The antibody Fv covered a loop-rich surface of a CSD domain-containing protein from Oscillospiraceae, extending from a short helix across the following loop to the C-terminal strand and tail. This surface mixed hydrophobic side chains, exposed backbone and glutamates. All structures and outcomes described here were computed, and none came from a binding measurement.

Target sequence: MKGTIKFFNTKRGYGFITGEDGNDYFLHISAIESFAGVYPVGGQKVEYGEIYDAPKGKEARHVILVEQ

Starting design: VH: QVQLVESGGGVVQPGRSLRLSCAASGFTFSDYHMHWVRQTTGKGLEWVAIIMLNGTKKYYADSVKGRLTISRDNSKNTLYLQMNSLRVEDTALYYCARYNYNTRRGSFGIDIWGQGTMVTVSS VL: DIQMTQSPSTLSASVGDRVTITCRASQSVYSFLAWYQQKPGKAPNLLIYKAYRLQSGVPSRFSGSGSGTEFTLTISSLQPDDFATYYCQQYFNGFTFGQGTRVEIK

Computed backbone of the complex, before any changes:
């Protein structure tokens, strides 16, 4: 599954991904597998392996930052 | 078969320049981020720089910013390190290293290292 | 840059000992911490990533723990093949190594 970081708050450790399906998914820093060299910022491309149904809403899991 | 071979090291005076090269073979070079990492007996391993697989983004250790420049030519399967304004503390064995950031493609981390090329900066 | 400090710098141990190496980051790296093993004249090998995940092919006597700023590598029962230098590396922002811990025969 592919998407783009909508925004990420490094101090709080969370943000959102906009999927290619047009939906927004919660992104917690613990769901990120690796960085390419810096912490996540808006506009970075991502791949995610899973959508998890959490009480607060849908979360992306197994996220990899794919920089271009 | 997967191989990284560094070259271009040598003995130089402080303030001079060197250019290191790293020839890659046995894998699709443009699929991987690449590092330079250096090593000394006193400091051990020290990360120098990373360049993204398409060359668009580069990140450097604070100790080398503004003096060392990482680059790559994917058509030649080659990684470079331009070293300017060299200091005695830049004396080290310099490794070219492959970075597998995508755990879905296999093992994570710096998985392939060259043999290193020695840079000695002394008066 | 995020600085990584390992302790101890050198550790003497016998085969069968439980060995613990610690690594401290100058600021939170969350769980983006790796452990590498290096023997003289050889390239480093990854042991652990994401603080606790064993790399494929690494013996189960190796384990990692911690998050934030404090991390440990544990070897539950030291084997002859484990005498080496161990490096932690953060990969949250940059790729900073610790100064290394040399594990040697008592």
């Amino acid at each position: 599954m592919k998407g783009t970081i909508k925004f990420f708050n490094t101090k709080r450790g969370y943000g959102f991904i906009t999927g290619e399906d047009g939906n927004d998914y919660f992104l917690h820093i613990s769901a990120i597998e690796s960085f390419a060299g810096v912490y996540p910022v808006g506009g970075q491309k991502v791949e995610y392996g899973e959508i998890y149904d959490a009480p607060k809403g849908k979360e992306a899991r197994h996220v990899i930052l794919v920089e271009q | 078969q997967v191989q990284l071979v560094e070259s271009g090291g040598g003995v130089v005076q402080p303030g001079r320049s060197l250019r290191l090269s790293c020839a890659a073979s046995g894998f699709t070079f443009s699929d991987y981020h690449m590092h330079w990492v250096r090593q000394t007996t006193g400091k051990g391993l020290e990360w120098v720089a990373i360049i993204m697989l398409n060359g668009t983004k580069k990140y450097y250790a604070d100790s080398v910013k503004g003096r060392l420049t990482i680059s790559r030519d994917n058509s030649k399967n080659t990684l470079y390190l331009q070293m300017n304004s060299l200091r005695v503390e830049d004396t080290a064995l310099y490794y070219c290293a492959r970075y597998n950031y995508n755990t879905r493609r296999g093992s994570f981390g710096i998985d392939i290292w060259g043999q290193g090329t020695m840079v000695t900066v002394s008066s | 840059d995020i600085q990584m400090t390992q302790s101890p710098s050198t550790l003497s141990a016998s085969v069968g000992d439980r060995v613990t190496i610690t690594c401290r980051a100058s600021q939170s790296v969350y769980s983006f911490l790796a452990w590498y093993q290096q023997k003289p004249g050889k390239a480093p090998n990854l042991l652990i990533y994401k603080a606790y995940r064993l790399q494929s092919g690494v013996p189960s006597r190796f384990s990692g723990s911690g998050s934030g700023t404090e991390f440990t590598l544990t070897i539950s029962s030291l084997q002859p093949d484990d005498f080496a230098t161990y490096y932690c590396q953060q990969y949250f922002n940059g790729f900073t190594f610790g100064q290394g811990t040399r594990v040697e025969i008592k």

Numbering runs sequentially along each chain rather than following an antibody scheme. Binder residues are marked heavy or light; all others are the target's. Initially, the light chain lay against Ile29 and Phe35, heavy CDR-H2 against Ala36, Val38 and the tail, and heavy CDR-H3 against Ser34 and Ile64. The starting design served as the current lead until a variant improved on it.

## Variant 1: heavy 102, light 32

Heavy N102I with light F32L was predicted to destabilize the complex. Heavy Asn102 had rested against Ile64, and light Phe32, in CDR-L1, against Ile29, Ile32 and Phe35. No reliable pose emerged, though leucine may have covered this hydrophobic patch less fully than the ring.

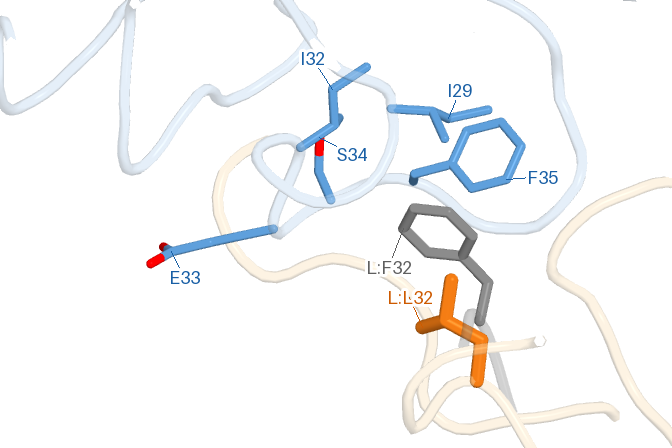
Light F32L near Ile29, Ile32 and Phe35, with the old side chain gray, the new one orange and target residues blue. Dashes in these pictures mark polar contacts in a single prediction; the text follows the consensus of the predictions, so the two can differ.

## Variant 2: heavy 99, light 32 and 91

Heavy Y99D, light F32D and light Y91N gave a large predicted loss. Both tyrosines had only grazed Phe35, whereas light Phe32 had packed against it. The variant could not be placed confidently; small polar side chains probably suited this nonpolar neighborhood poorly.

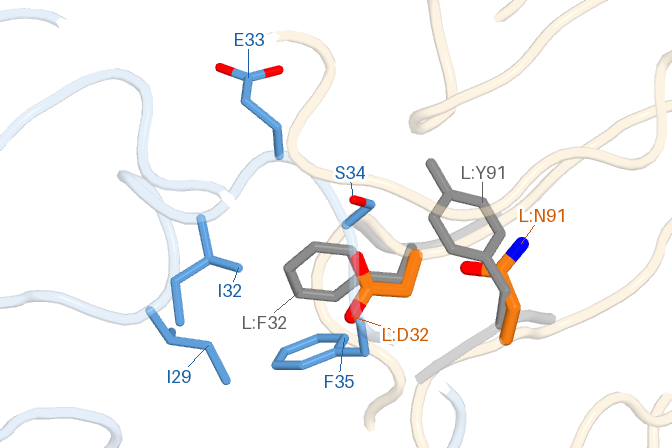
Light F32D and Y91N near Ile29 and Phe35, laid onto the earlier pose.

## Variant 3: heavy 50, light 53 and 92

Heavy I50L, light R53E and light F92W left predicted binding about unchanged. The salt bridge from light Arg53 to Glu33 disappeared, while light Trp92 in CDR-L3 added packing on Thr10 and Pro40 and a backbone hydrogen bond with Tyr39. Heavy Leu50 remained marginal. These changes may have cancelled, and the edits were not kept.

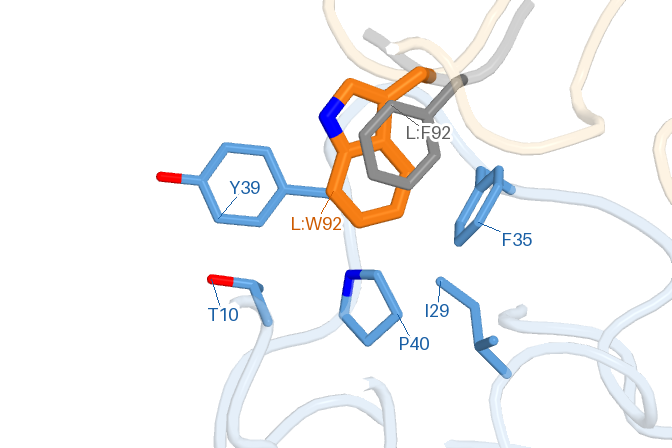
Light F92W among Thr10, Ile29, Phe35, Tyr39 and Pro40.

## Variant 4: heavy 52 and 54

Heavy M52W and N54R were predicted to stabilize the complex greatly, and this variant became the current lead. In CDR-H2, heavy Met52 had packed on Ala36 and Glu67. Tryptophan retained these, reached Leu65 and Val66, and hydrogen-bonded to the Ala36 backbone, a role suited to its broad ring and NH donor. Heavy Asn54 had lain against Gln68; arginine instead packed on Glu67 and bonded to it through its backbone. Heavy Thr56 and Lys57 gained hydrogen bonds to Glu67 and Gln44, respectively. Neither edit could be credited alone.

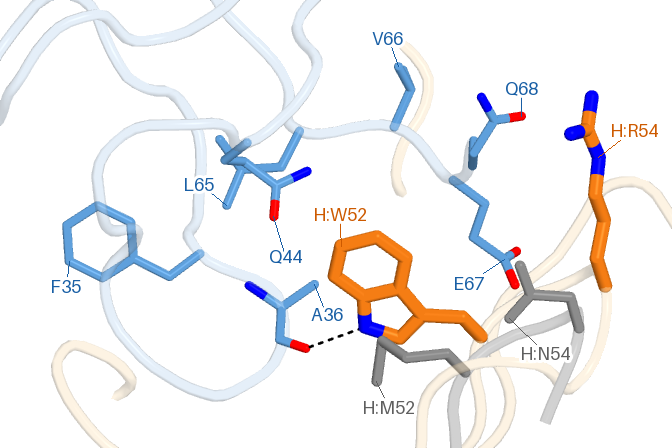
Heavy M52W and N54R near Ala36, Leu65, Val66, Glu67 and Gln68.

## Variant 5: heavy 50, 54 and 59

With heavy I50M, R54D and Y59F, the design was expected to be a much weaker binder. Heavy Ile50 had contacted Ala36, and heavy Tyr59 had covered Gly37 and Val38. The new pose was uncertain, but aspartate in place of heavy Arg54 plausibly repelled Glu67.

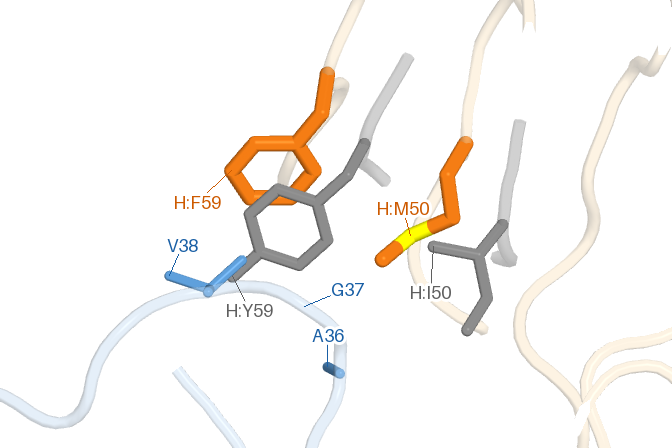
Heavy Y59F and I50M near Ala36, Gly37 and Val38.

## Variant 6: heavy 99 and 108, light 94

A large predicted loss followed heavy Y99F, heavy F108Y and light G94D. Lacking the hydroxyl, heavy Phe99 lost the tyrosine's hydrogen bond to Ser34, along with its packing on Ala36. Heavy Tyr108 moved from Glu33 and Ile64 to Ser34. Light Asp94 lost glycine's backbone bond with Gly37, perhaps because this close approach left little room for a side chain.

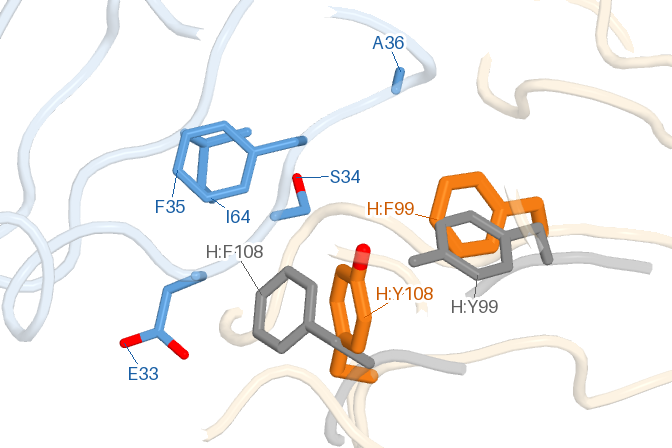
Heavy F108Y and Y99F near Glu33, Ser34, Ala36 and Ile64.

## Variant 7: heavy 57, 59 and 99

Heavy K57R, Y59H and Y99R were predicted to destabilize the complex severely. Heavy Arg57 lost the Gln44 hydrogen bond, the smaller heavy His59 kept Val38 but not Gly37, and heavy Arg99 traded Ser34 and Ala36 for the Phe35 backbone. The new bond apparently did not compensate.

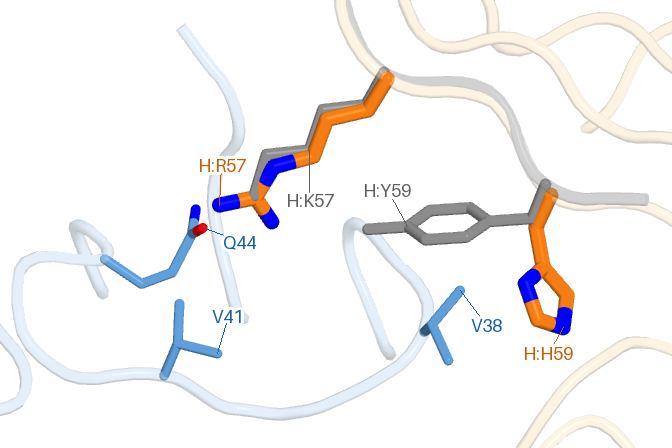
Heavy Y59H and K57R near Val38, Val41 and Gln44, with the old binder laid onto the new pose.

## Variant 8: heavy 54 and 56

Heavy R54Y with T56K was expected to be a weaker binder. Both positions kept their backbone bonds to Glu67, but the side-chain hydrogen bond of heavy Thr56 gave way to packing. Lysine formed no salt bridge, so nearby positive charge seemed insufficient in itself.

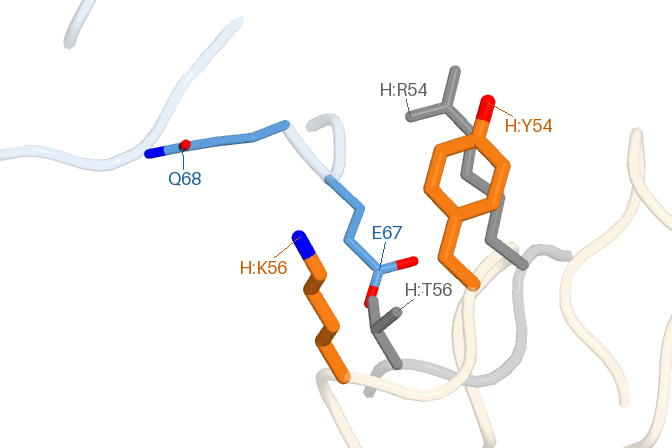
Heavy R54Y and T56K beside Glu67 and Gln68.

## Variant 9: heavy 52 and 57, light 32

Heavy W52R, heavy K57R and light F32L produced a large predicted loss, and the pose shifted. Heavy Arg52 met Val38 and formed a salt bridge with Glu67, but gave up Ala36, Leu65 and Val66. Heavy Arg57 left Gln44 for Val41, and light Leu32 lost Ile32 and Ser34. Charge pairing appeared a poor substitute for broad aromatic packing.

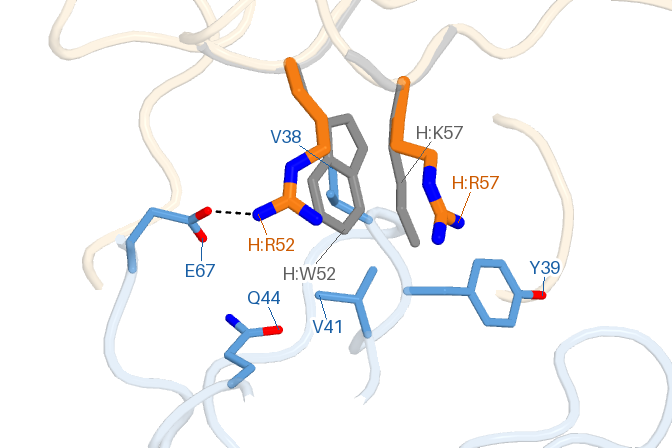
Heavy W52R and K57R near Val38, Val41, Gln44 and Glu67, with the old binder laid onto the new pose.

## Variant 10: heavy 50 and 56

The pair heavy I50L and T56E was predicted to destabilize the complex greatly. Leucine still packed on Ala36, but glutamate lost threonine's hydrogen bonds to Glu67, consistent with repulsion between acids. Heavy Arg54 exchanged its backbone bond to Glu67 for a salt bridge, and heavy Lys57 released Gln44.

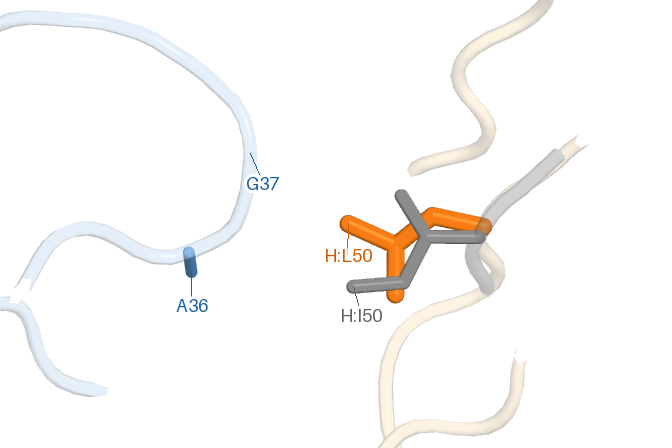
Heavy I50L near Ala36 and Gly37, with the old binder laid onto the new pose.

## Variant 11: heavy 99, light 95

Heavy Y99N with light F95Y was expected to be a far weaker binder. Light Tyr95 preserved the packing on Ala36 and Gly37 and added a bond to the Gly37 backbone. Heavy Asn99, probably too short, no longer reached Ser34 or Ala36, making it the likelier cause.

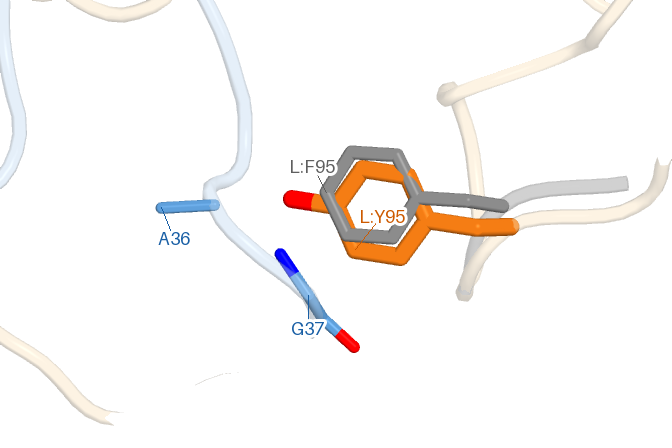
Light F95Y beside Ala36 and Gly37.

## Variant 12: heavy 101, light 50

For heavy Y101I and light K50F, the predicted loss was large. Heavy Tyr101 had hydrogen-bonded to the Ser34 and Leu65 backbone, and light Lys50, in CDR-L2, to that of Ser30 and Ile32. Neither new side chain could donate such bonds, and no dependable pose was found.

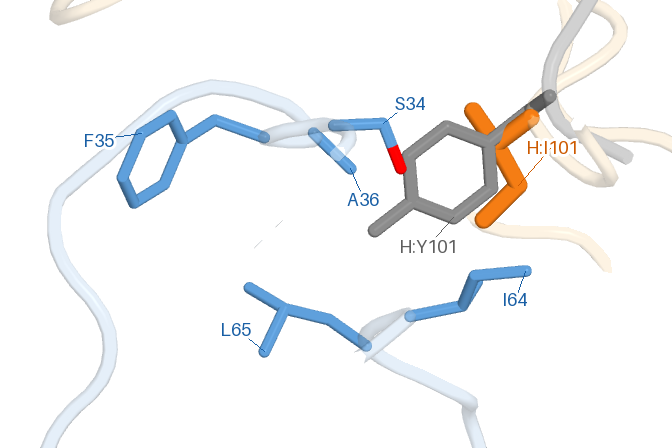
Heavy Y101I near Ser34, Ala36, Ile64 and Leu65.

## Variant 13: heavy 55, light 50

Heavy G55T and light K50R were predicted to destabilize the complex markedly. Arginine kept lysine's bonds to Ser30 and Ile32, and threonine, like glycine, only brushed Glu67. The contacts did not explain the result, although a branched residue may have strained the CDR-H2 turn.

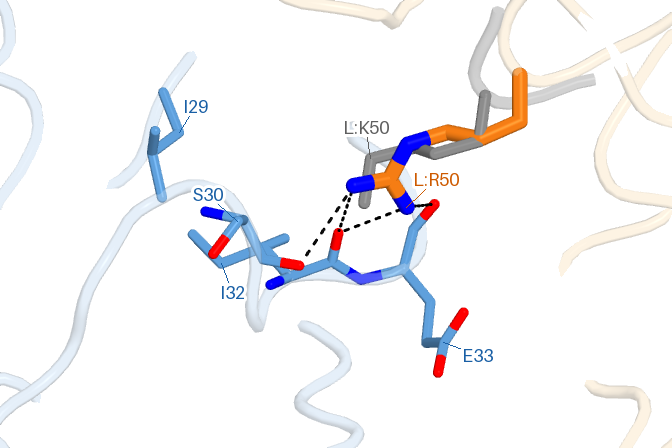
Light K50R near Ile29, Ser30, Ile32 and Glu33.

## Variant 14: light 30 and 32

Light Y30M and F32H yielded a design expected to be a much weaker binder. Light Met30 kept Ile29 but lacked tyrosine's hydrogen bonds to the Thr10 and Lys11 backbone. Light His32 bonded to the Ile32 backbone but abandoned the ring's packing, suggesting that this patch preferred a nonpolar face.

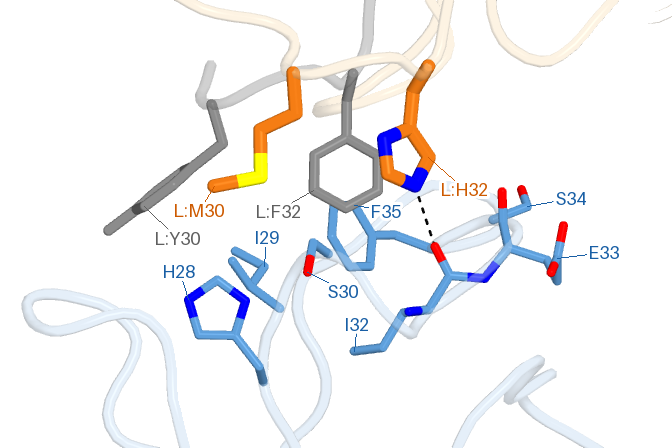
Light F32H and Y30M near Ile29, Ile32, Ser34 and Phe35.

## Variant 15: heavy 99, light 30

Combining heavy Y99E with light Y30F brought a large predicted loss. Heavy Glu99 lost Ser34 and Ala36 and merely skimmed Phe35. Light Phe30 packed on Gly13 and Ile29 but could not bond to Thr10 or Lys11. Either missing hydroxyl may have mattered.

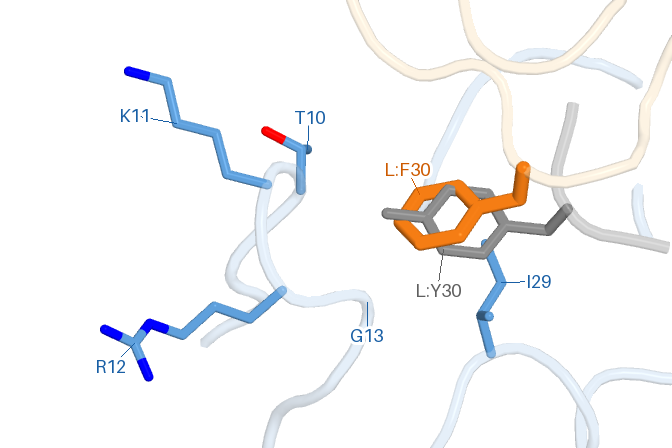
Light Y30F near Thr10, Lys11, Gly13 and Ile29.

## Variant 16: heavy 56 and 101

Heavy T56Y and Y101V were predicted to leave stability about the same, so the current lead stood. Heavy Tyr56 kept the backbone bond to Glu67 and packed on it, while heavy Val101 retained only Ser34. New packing by heavy Tyr99 on Ser34 and heavy Asn102 on Ile64 may have compensated.

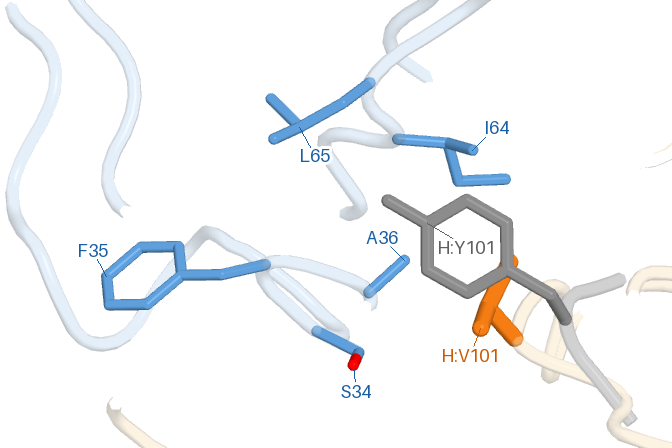
Heavy Y101V near Ser34, Ala36, Ile64 and Leu65.

## Variant 17: heavy 52 and 103

Heavy W52R with T103S was expected to be a far weaker binder, and its pose was unresolved. Heavy Thr103 had made only glancing contacts with Glu33, His62 and Ile64, so removing the tryptophan from Ala36, Leu65 and Val66 was the more plausible cause.

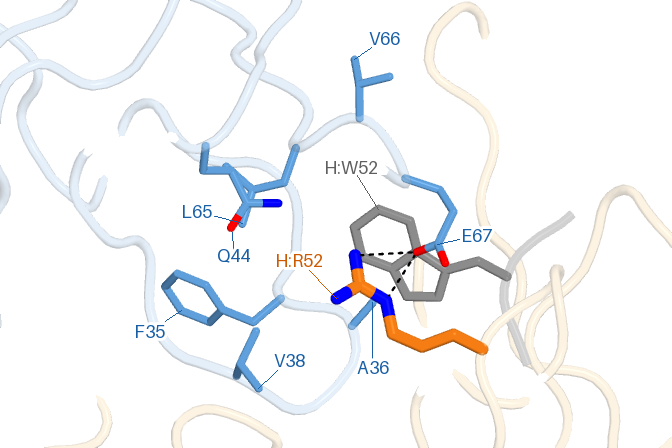
Heavy W52R near Ala36, Leu65, Val66 and Glu67.

## Variant 18: heavy 102 and 108, light 29

Heavy N102V, heavy F108V and light V29I gave a predicted gain and formed the new current lead. Heavy Val102 lightly touched Ile64, where asparagine had lacked steady contact; heavy Val108 kept Glu33 but lost Ile64; and light position 29 stayed clear of the target. Heavy Gly55 gained a backbone bond to Glu67. These small changes did not clearly explain the gain.

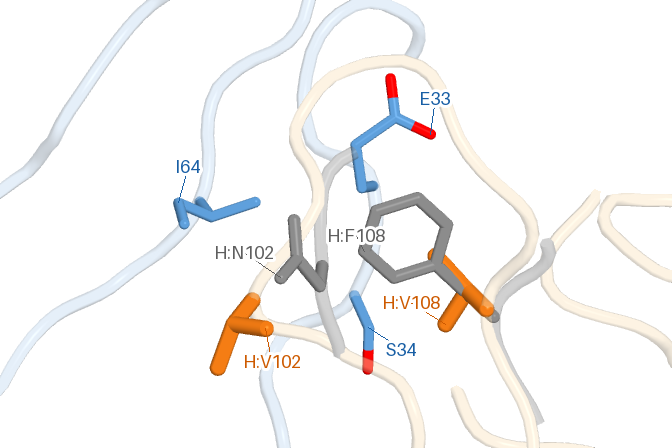
Heavy F108V and N102V near Glu33, Ser34 and Ile64.

## What the predictions favored

The best design overall was variant 18, carrying heavy M52W, N54R, N102V and F108V and light V29I. Its interface was confidently modelled, and it was expected to be a far stronger binder than the start.

Final design: VH: QVQLVESGGGVVQPGRSLRLSCAASGFTFSDYHMHWVRQTTGKGLEWVAIIWLRGTKKYYADSVKGRLTISRDNSKNTLYLQMNSLRVEDTALYYCARYNYVTRRGSVGIDIWGQGTMVTVSS VL: DIQMTQSPSTLSASVGDRVTITCRASQSIYSFLAWYQQKPGKAPNLLIYKAYRLQSGVPSRFSGSGSGTEFTLTISSLQPDDFATYYCQQYFNGFTFGQGTRVEIK

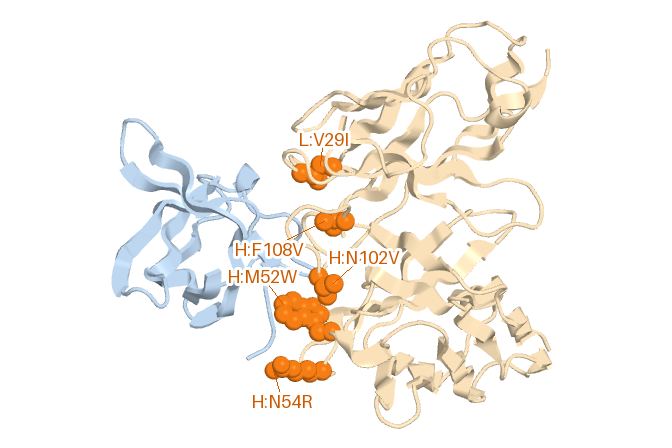
The final complex, with the target pale blue, the binder pale orange and side chains that differ from the start as orange spheres.

At the target's tail, the predictions favored tryptophan at heavy 52, spanning Ala36 and Leu65 to Glu67, with the backbone of heavy 53 to 56 hydrogen-bonding to Glu67. The best design also had arginine at heavy 54, glycine at heavy 55 and lysine at heavy 57, facing Gln44. Along the central loop, they favored tyrosine at heavy 99 for Ser34 and Ala36, tyrosine at heavy 59 over Gly37 and Val38, and glycine at light 94 against Gly37. Around the helix, they favored phenylalanine at light 32 for Ile29 and Phe35, with tyrosine at light 30 and lysine at light 50 bonding to exposed backbone. Heavy 101 and light 53 appeared more tolerant, and valine was accommodated at heavy 102 and 108.

Because edits always came in groups, these preferences remained inferences. The predictions argued against acids at heavy 54 or 56 beside Glu67, arginine at heavy 52, smaller or polar residues at light 32, and every tested replacement of heavy Tyr99.